# Mutating a minibinder against a phage tail assembly protein

The target is a phage tail assembly protein from Eubacteriales.

Target sequence: MSAIDNKQLKAAQAEAATATDTYTHVFKKPFTYEDKTYEQLTLDFGSLTGRDFMAIDREVREREGRVPIVPVYDTSFLMRMVCRASKEKIDYDTIVAAPFAEFNAIRDKARSFLLRTEM

Starting binder sequence: SLSEKYIEDGFALIEQIAEEFKDSDSLEAKAAFKVLKPPYLRLISELEAKGEYDKAEEKRKLYDEYFKGR

Here is the predicted structure of the unmutated complex.
């Protein structure tokens, strides 16, 4: 694989990540927690506003008794952001029960969105 | 103001991430350093508000080391 191909691939990946503020996560198997089942999550990060940021910040402070000093690297902050972006309206207790690999994939998409807002 | 534990944990987190990206010039690394600067400076200010001036100066030197040219 040539150096030009790798450079083009990196540029395409960066452009694609910058262009998408929506992520659809399809679970390998329907995810069930208590009486709720999700085949996928449709995460519309682009719909979030500063009011969502303030609400998430408040939730971390109130429920966890701490300040989210670096939100983009705060897993609790990120997953609360996922909940607010979810068209399925998944709650926090449910998303943290997701299979670990899929939890990590969803968290990484949320982090990527926040990082793009800083570029 | 933040407690001493939160200040110490905040520095440790930011320094860990800066260390992980220190040899990278990717777009992700550039974005990471951009998001890490304001909270690092805030933590330094919290040290100064508590009168911890020697520690704050030590962290200012580290700030320069991690964020120079970024």
């Amino acid at each position: 694989m040539s150096a030009i191909d790798n450079k083009q691939l990196k540029a395409a990946q960066a452009e694609a990540a910058t262009a998408t503020d929506t992520y659809t996560h399809v679970f390998k198997k329907p995810f069930t927690y208590e009486d709720k089942t999700y085949e996928q999550l449709t995460l519309d990060f682009g719909s979030l506003t500063g009011r969502d940021f303030m609400a998430i910040d408040r939730e971390v402070r109130e429920r966890e008794g701490r300040v989210p000093i670096v939100p983009v690297y705060d897993t609790s902050f990120l997953m609360r952001m996922v909940c607010r972006a979810s068209k399925e309206k998944i709650d926090y207790d449910t998303i943290v029960a997701a299979p670990f690999a899929e939890f990590n994939a969803i968290r990484d998409k949320a982090r990527s969105f926040l990082l793009r807002t800083e570029m | 103001s933040l407690s001493e534990k939160y200040i110490e944990d905040g520095f440790a987190l930011i320094e860990q991430i800066a260390e992980e990206f220190k040899d990278s010039d990717s777009l992700e690394a550039k974005a990471a350093f951009k998001v890490l600067k304001p909270p690092y400076l805030r933590l330094i200010s919290e040290l100064e508000a508590k009168g911890e001036y020697d520690k704050a100066e030590e962290k200012r030197k580290l700030y320069d080391e991690y964020f120079k040219g970024r």

Every structure and outcome here comes from a model's prediction, and none from an experiment.

## Round 1: I17V, A32S and E46Q

The I17V, A32S and E46Q variant is predicted to gain affinity over the starting binder. In helix 2, A32 only grazes the target's Y73 and L115, whereas S32 rests against Y73 and hydrogen-bonds to it. In helix 1, V17 keeps isoleucine's contact with Y73, while position 46 has no lasting contact either way. The binder's L2, K34 and V35 lose packing against the target's V67, E118 and V72, respectively.

The new hydrogen bond may explain the gain, but no mutation is isolated. All three enter the template, the best design so far.

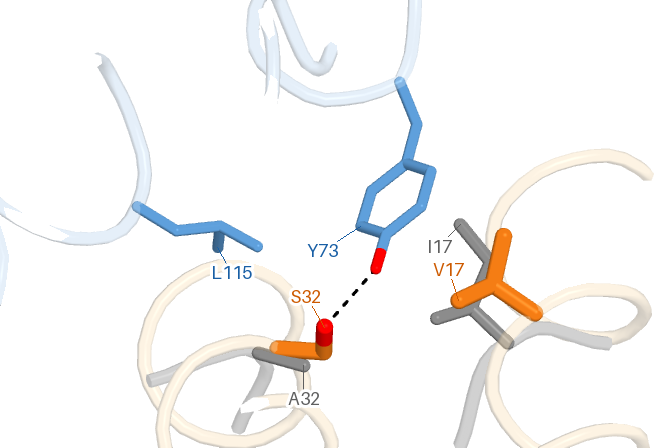
A32S and I17V near the target's Y73 and L115, with old side chains in gray, new ones in orange and target residues in blue. Throughout, dashed lines are the polar contacts of just the one model drawn; only those that persist from model to model count as bonds in the text.

## Round 2: A31E

Predicted engagement of the target wanes sharply with A31E. The helix 2 alanine nestles against the target's L115 and M119, and with glutamate the model cannot place the binder reliably. A larger, charged side chain probably suits these hydrophobic neighbors poorly, so A31 stays.

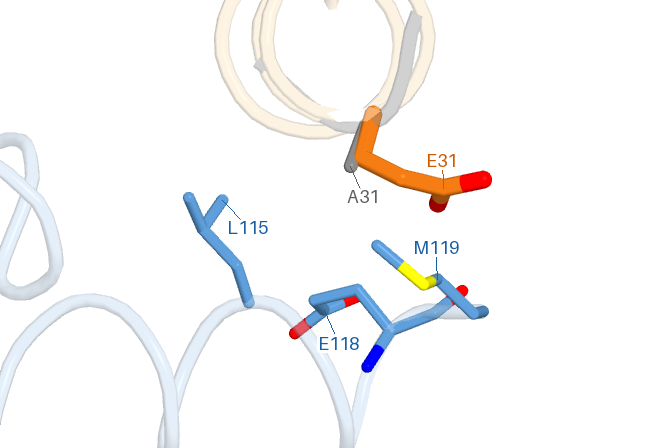
A31E laid onto the template's pose, beside the target's L115, E118 and M119.

## Round 3: S32D

With S32D in place, the binder is predicted to underperform the template by a wide margin. Serine touches and hydrogen-bonds to the target's Y73, while the aspartate variant has no dependable docked structure. Aspartate can accept hydrogen bonds, but its added bulk and charge may be costly so close to the ring. S32 is kept.

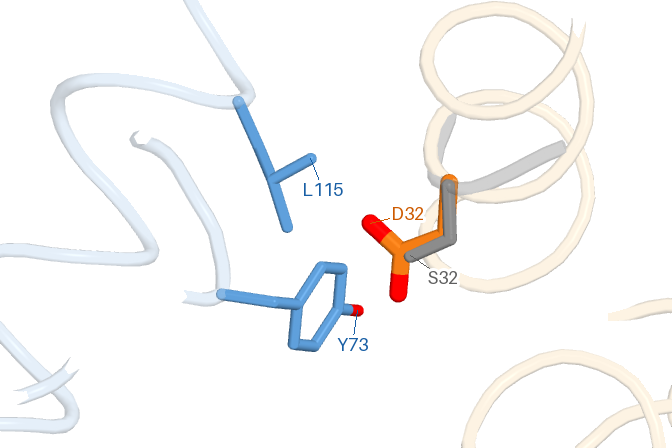
S32D laid onto the template's pose, near the target's Y73 and L115.

## Round 4: L36I

The L36I variant is expected to gain affinity. In helix 2, leucine lies against the target's V70, which isoleucine only brushes. The binder's K34 regains its packing against the target's E118, while the binder's P39 loosens from V70. These contacts do not readily explain the gain. I36 joins the template.

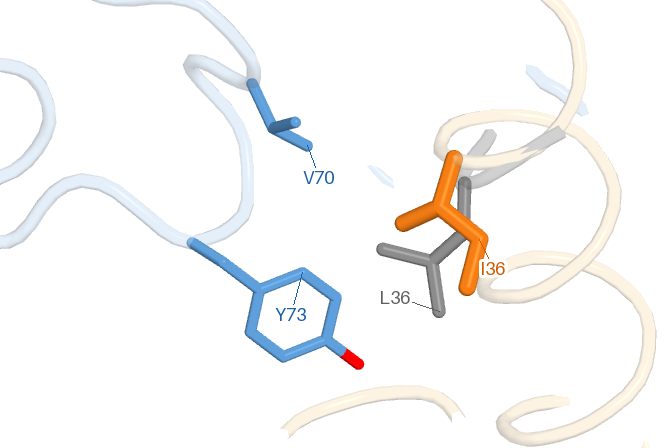
L36I beside the target's V70 and Y73.

## Round 5: Y6K, L13M and L27I

Modelled engagement falls steeply with Y6K, L13M and L27I. In the template's helix 1, Y6 covers the target's V67 and I69, and L13 meets V70. In helix 2, L27 skims the target's M119. The variant cannot be docked with confidence. Disturbing both helix 1 contacts could be responsible, but the mutations cannot be separated, and none is kept.

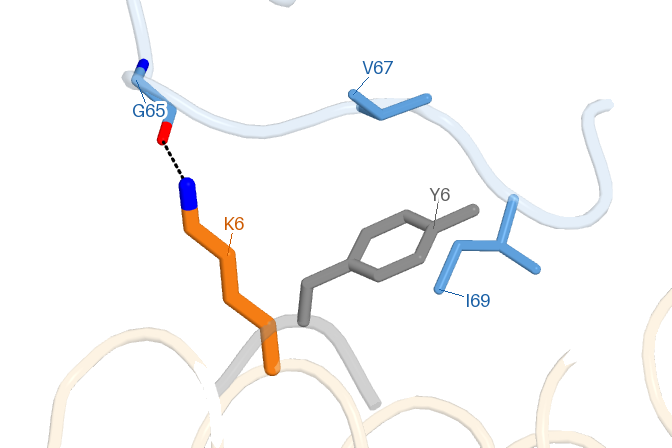
Y6K near the target's G65, V67 and I69.

## Round 6: Y6F, E28R and A31E

With Y6F, E28R and A31E, the binder is computed to fall far short of the template. No reliable pose emerges. F6 removes a hydroxyl beside the target's V67 and I69, and R28 reverses a charge at the fringe of the target's Y73, L115 and M119. Since A31E does comparable damage alone, the result says little about the other two. The template is unchanged.

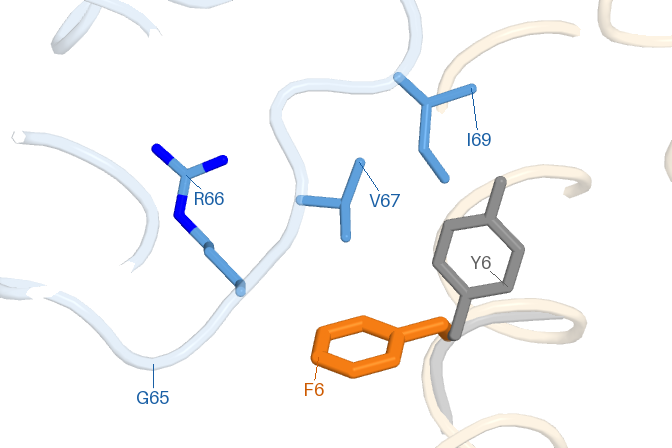
Y6F laid onto the template's pose, by the target's G65, R66, V67 and I69.

## Round 7: L2I, L13Q and L27K

The L2I, L13Q and L27K variant is predicted to lose much of its affinity. Its placement on the target is uncertain. In the template, the loop residue L2 has no stable contact and L27 hardly reaches the target's M119, but L13 sits against the target's V70. That makes the polar Q13 a plausible, though unproven, cause. All three are dropped.

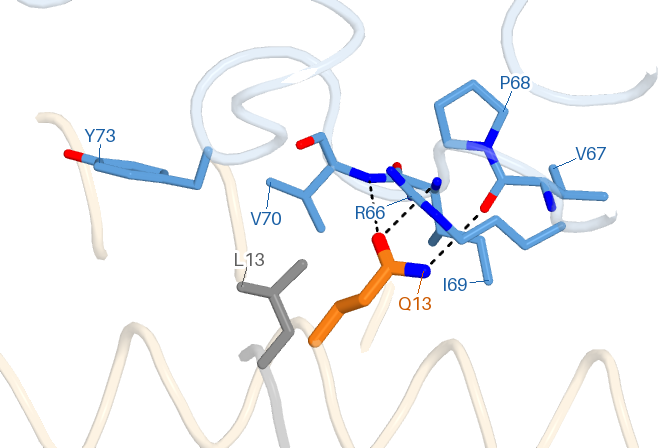
L13Q alongside the target's R66 to V70 and Y73.

## Round 8: L2M, Y6E and I14L

Predicted engagement weakens greatly with L2M, Y6E and I14L. M2 picks up the target's I69, and L14 preserves isoleucine's contact with V70, but E6 scarcely reaches V67 and I69, which tyrosine covers. The target's V70 also loses the binder's L13 and gains its P39. Weaker contact along this nonpolar loop may outweigh the additions, though no single mutation can be blamed. The template stands.

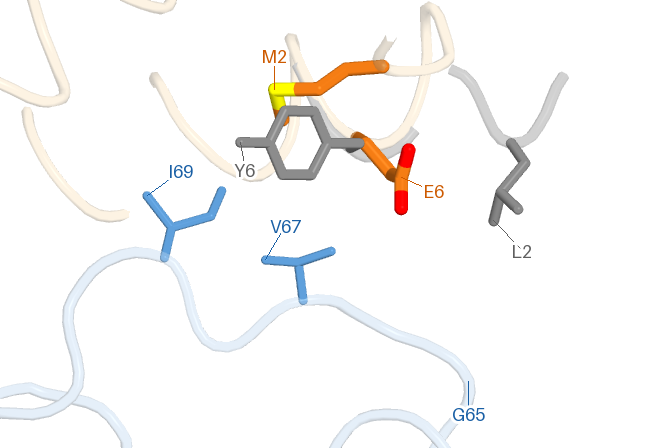
Y6E and L2M near the target's G65, V67 and I69.

## Round 9: P39G

With P39G, the binder is expected to perform far below the template. Both proline and glycine only graze the target's I69 and V70. Elsewhere, the binder's Y6 gains contact with the target's R66 and a hydrogen bond to the V67 backbone, while V70 trades the binder's L13 for V35. The contacts give no clear reason for so large a loss. Proline's rigidity may help shape helix 2, and it stays.

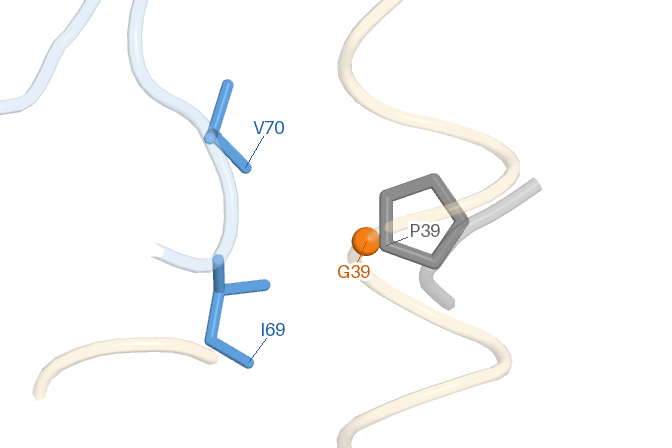
P39G beside the target's I69 and V70.

## Round 10: A31M, S32D and P39D

The A31M, S32D and P39D variant is predicted to lose affinity heavily. The model settles on no trustworthy pose. M31 adds bulk by the target's L115 and M119, D32 replaces the serine bonded to Y73, and D39 puts a charge near I69 and V70. S32D alone suffices for such a loss, so the others remain unjudged. None is adopted.

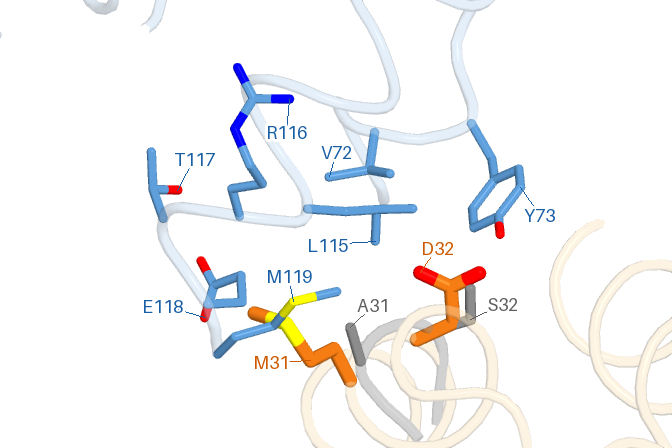
S32D and A31M laid onto the template's pose, near the target's V72, Y73 and L115 to M119.

## Round 11: L13H, L27F and A31W

Computed engagement drops markedly with L13H, L27F and A31W. No convincing complex is found. Histidine brings polarity to the contact with the target's V70, while phenylalanine and tryptophan add large rings near its M119. Crowding where A31 sits is a reasonable guess, although the three act together. The template is retained.

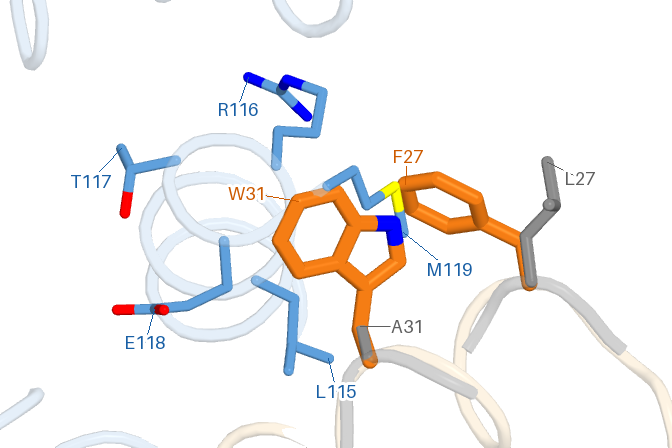
A31W and L27F laid onto the template's pose, next to the target's L115 to M119.

## Round 12: L13Q, V17I and S32I

With L13Q, V17I and S32I, the binder is predicted to trail the template badly. Its position on the target is unresolved. V17I restores the starting residue beside the target's Y73, I32 lacks the hydroxyl to bond with that tyrosine, and Q13 makes the V70 contact polar. Either of the last two could account for the loss. All are discarded.

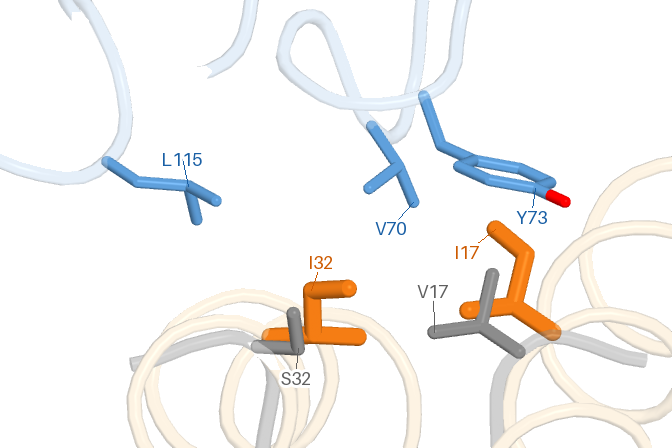
S32I and V17I around the target's V70, Y73 and L115.

## Round 13: L13Q

The L13Q variant is expected to lose a great deal of affinity. Leucine's contact with the target's V70 gives way to a complex the model cannot confidently define. An amide is probably a poor partner for valine's nonpolar side chain. This mutation alone could explain rounds 7 and 12, leaving its companions there unjudged. L13 remains.

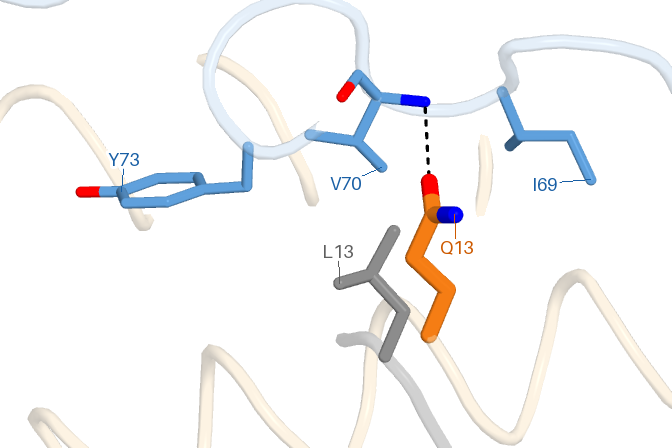
L13Q near the target's I69, V70 and Y73.

## Round 14: Y6N

Predicted engagement intensifies greatly with Y6N. Tyrosine lies across the target's V67 and I69, whereas asparagine fits against R66 and V67 and hydrogen-bonds to the V67 backbone. The binder's L2 now reaches the target's V67 and I69, and its L13 adds Y73.

A compact amide suits an exposed loop backbone and may let neighboring residues settle closer. The bond is unlikely to be the whole reason, since Y6 makes one to the same backbone in the much poorer P39G variant. N6 enters the template.

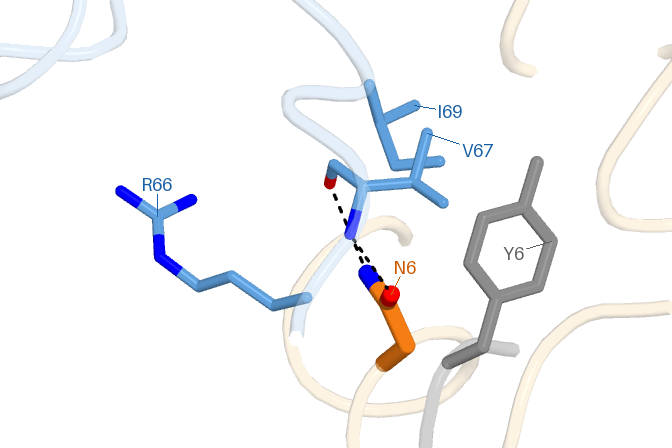
Y6N against the target's R66, V67 and I69.

## Round 15: N6K

With N6K, the binder is computed to underperform the new template substantially. Lysine gives up asparagine's hydrogen bond and its contacts with the target's R66 and V67, merely brushing G65. The contacts just gained by the binder's L2 and L13 vanish too. This supports the idea that a short, neutral residue helps seat the whole region, so N6 stays.

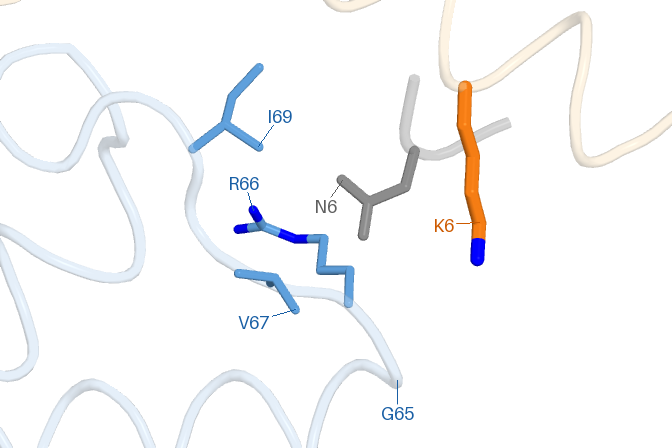
N6K by the target's G65, R66, V67 and I69.

## Round 16: V35E

The V35E variant is predicted to lose affinity. In helix 2, valine touches the target's V72 and E118. Glutamate keeps the V72 contact but brings its negative charge close to E118, and the binder's K34 loses its hydrogen bond to the E118 backbone. Repulsion is the likely cause, and V35 is retained.

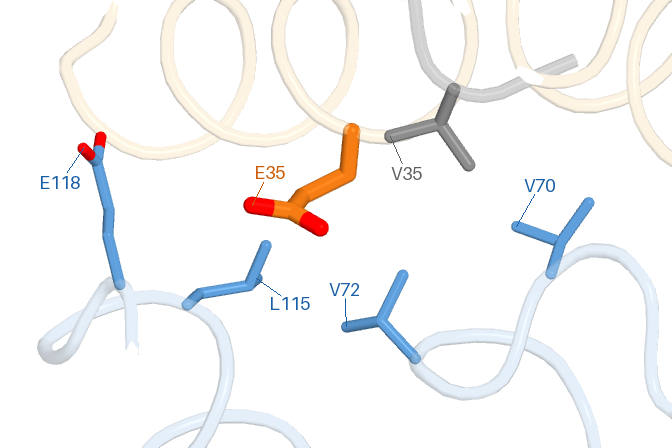
V35E among the target's V70, V72, L115 and E118.

## Round 17: L27M

Modelled engagement persists essentially unchanged with L27M. Leucine and methionine both make only glancing contact with the target's M119, so this peripheral site appears to tolerate a similar hydrophobic residue. With no clear gain, the template keeps L27.

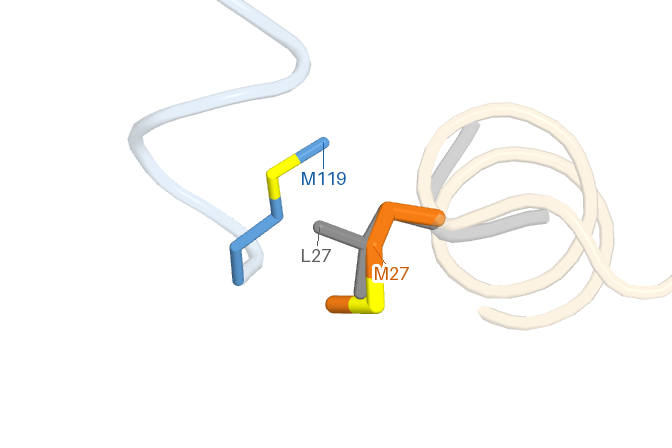
L27M near the target's M119.

## Round 18: E28D, V35Q and L43A

With E28D, V35Q and L43A, the binder is expected to rank far behind the template. It has no credible pose. D28 shortens a marginal side chain, Q35 adds polarity by the target's V72 and E118, and A43 trims the leucine that meets the target's I69. Losing hydrophobic contact at two places along helix 2 may be too much, but individual effects are unknown. None carries forward.

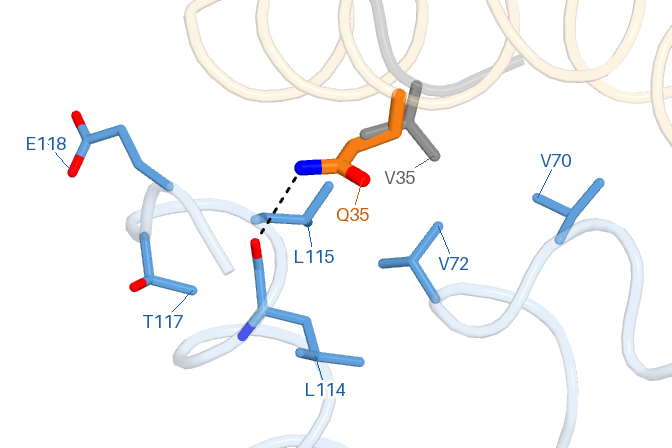
V35Q near the target's V70, V72, L114, L115, T117 and E118.

## Round 19: L43G

The L43G variant is predicted to lose affinity. Leucine leans on the target's I69, while glycine makes no lasting contact, and the binder's P39 also slips from the target's V70. The missing hydrophobic side chain, perhaps along with a less stable helix, would explain the decline. L43 stays.

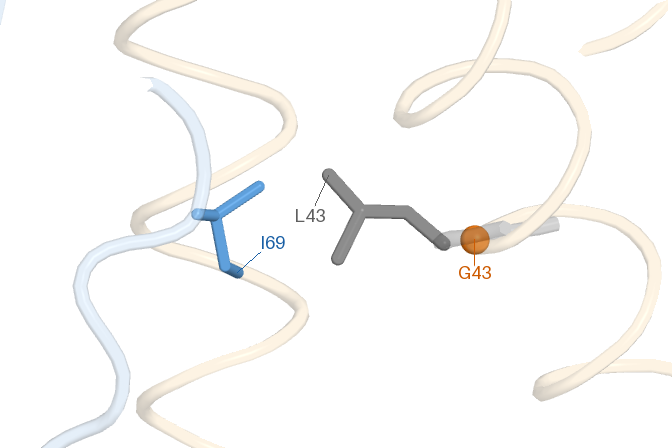
L43G beside the target's I69.

## The final design

The best design is the round 14 template, carrying Y6N, I17V, A32S, L36I and E46Q. It has a confidently modelled interface and is predicted to bind far better than the starting binder.

Final binder sequence: SLSEKNIEDGFALIEQVAEEFKDSDSLEAKASFKVIKPPYLRLISQLEAKGEYDKAEEKRKLYDEYFKGR

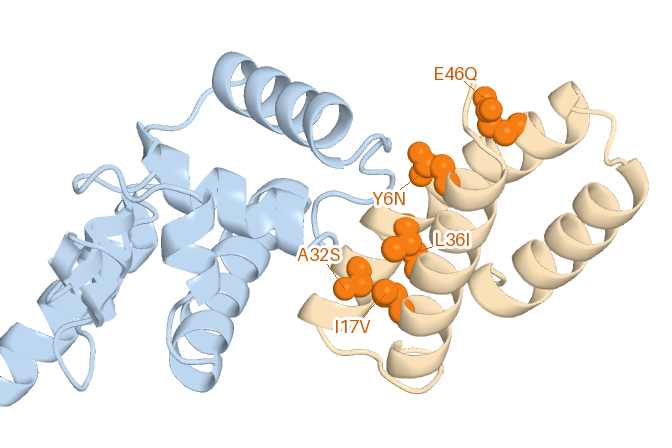
The final complex, with the target in pale blue, the binder in pale orange and side chains that differ from the start as orange spheres.

## What this target wants from a binder

The predictions favor mostly hydrophobic contact with the target's loop from R66 to Y73. The binder's L2 and L43 meet I69, its L13, I14 and P39 meet V70, and its L13 and V17 meet Y73. Small, neutral polar residues complete the fit: N6 bonds to the target's V67 backbone, and S32 to its Y73. Isoleucine is preferred to leucine at binder position 36, for reasons the contacts leave unclear.

Near the target's C-terminus, the models favor the binder's small A31 against M119, its uncharged V35 against V72 and E118, and its K34 bonded to the E118 backbone. Binder position 27 accepts leucine or methionine.

The single mutations argue against acidic residues at binder positions 31, 32 and 35, lysine at 6, glutamine at 13, and glycine at 39 or 43. Bulky residues at 31 and 32 also look risky, though they appear only in combination with other mutations.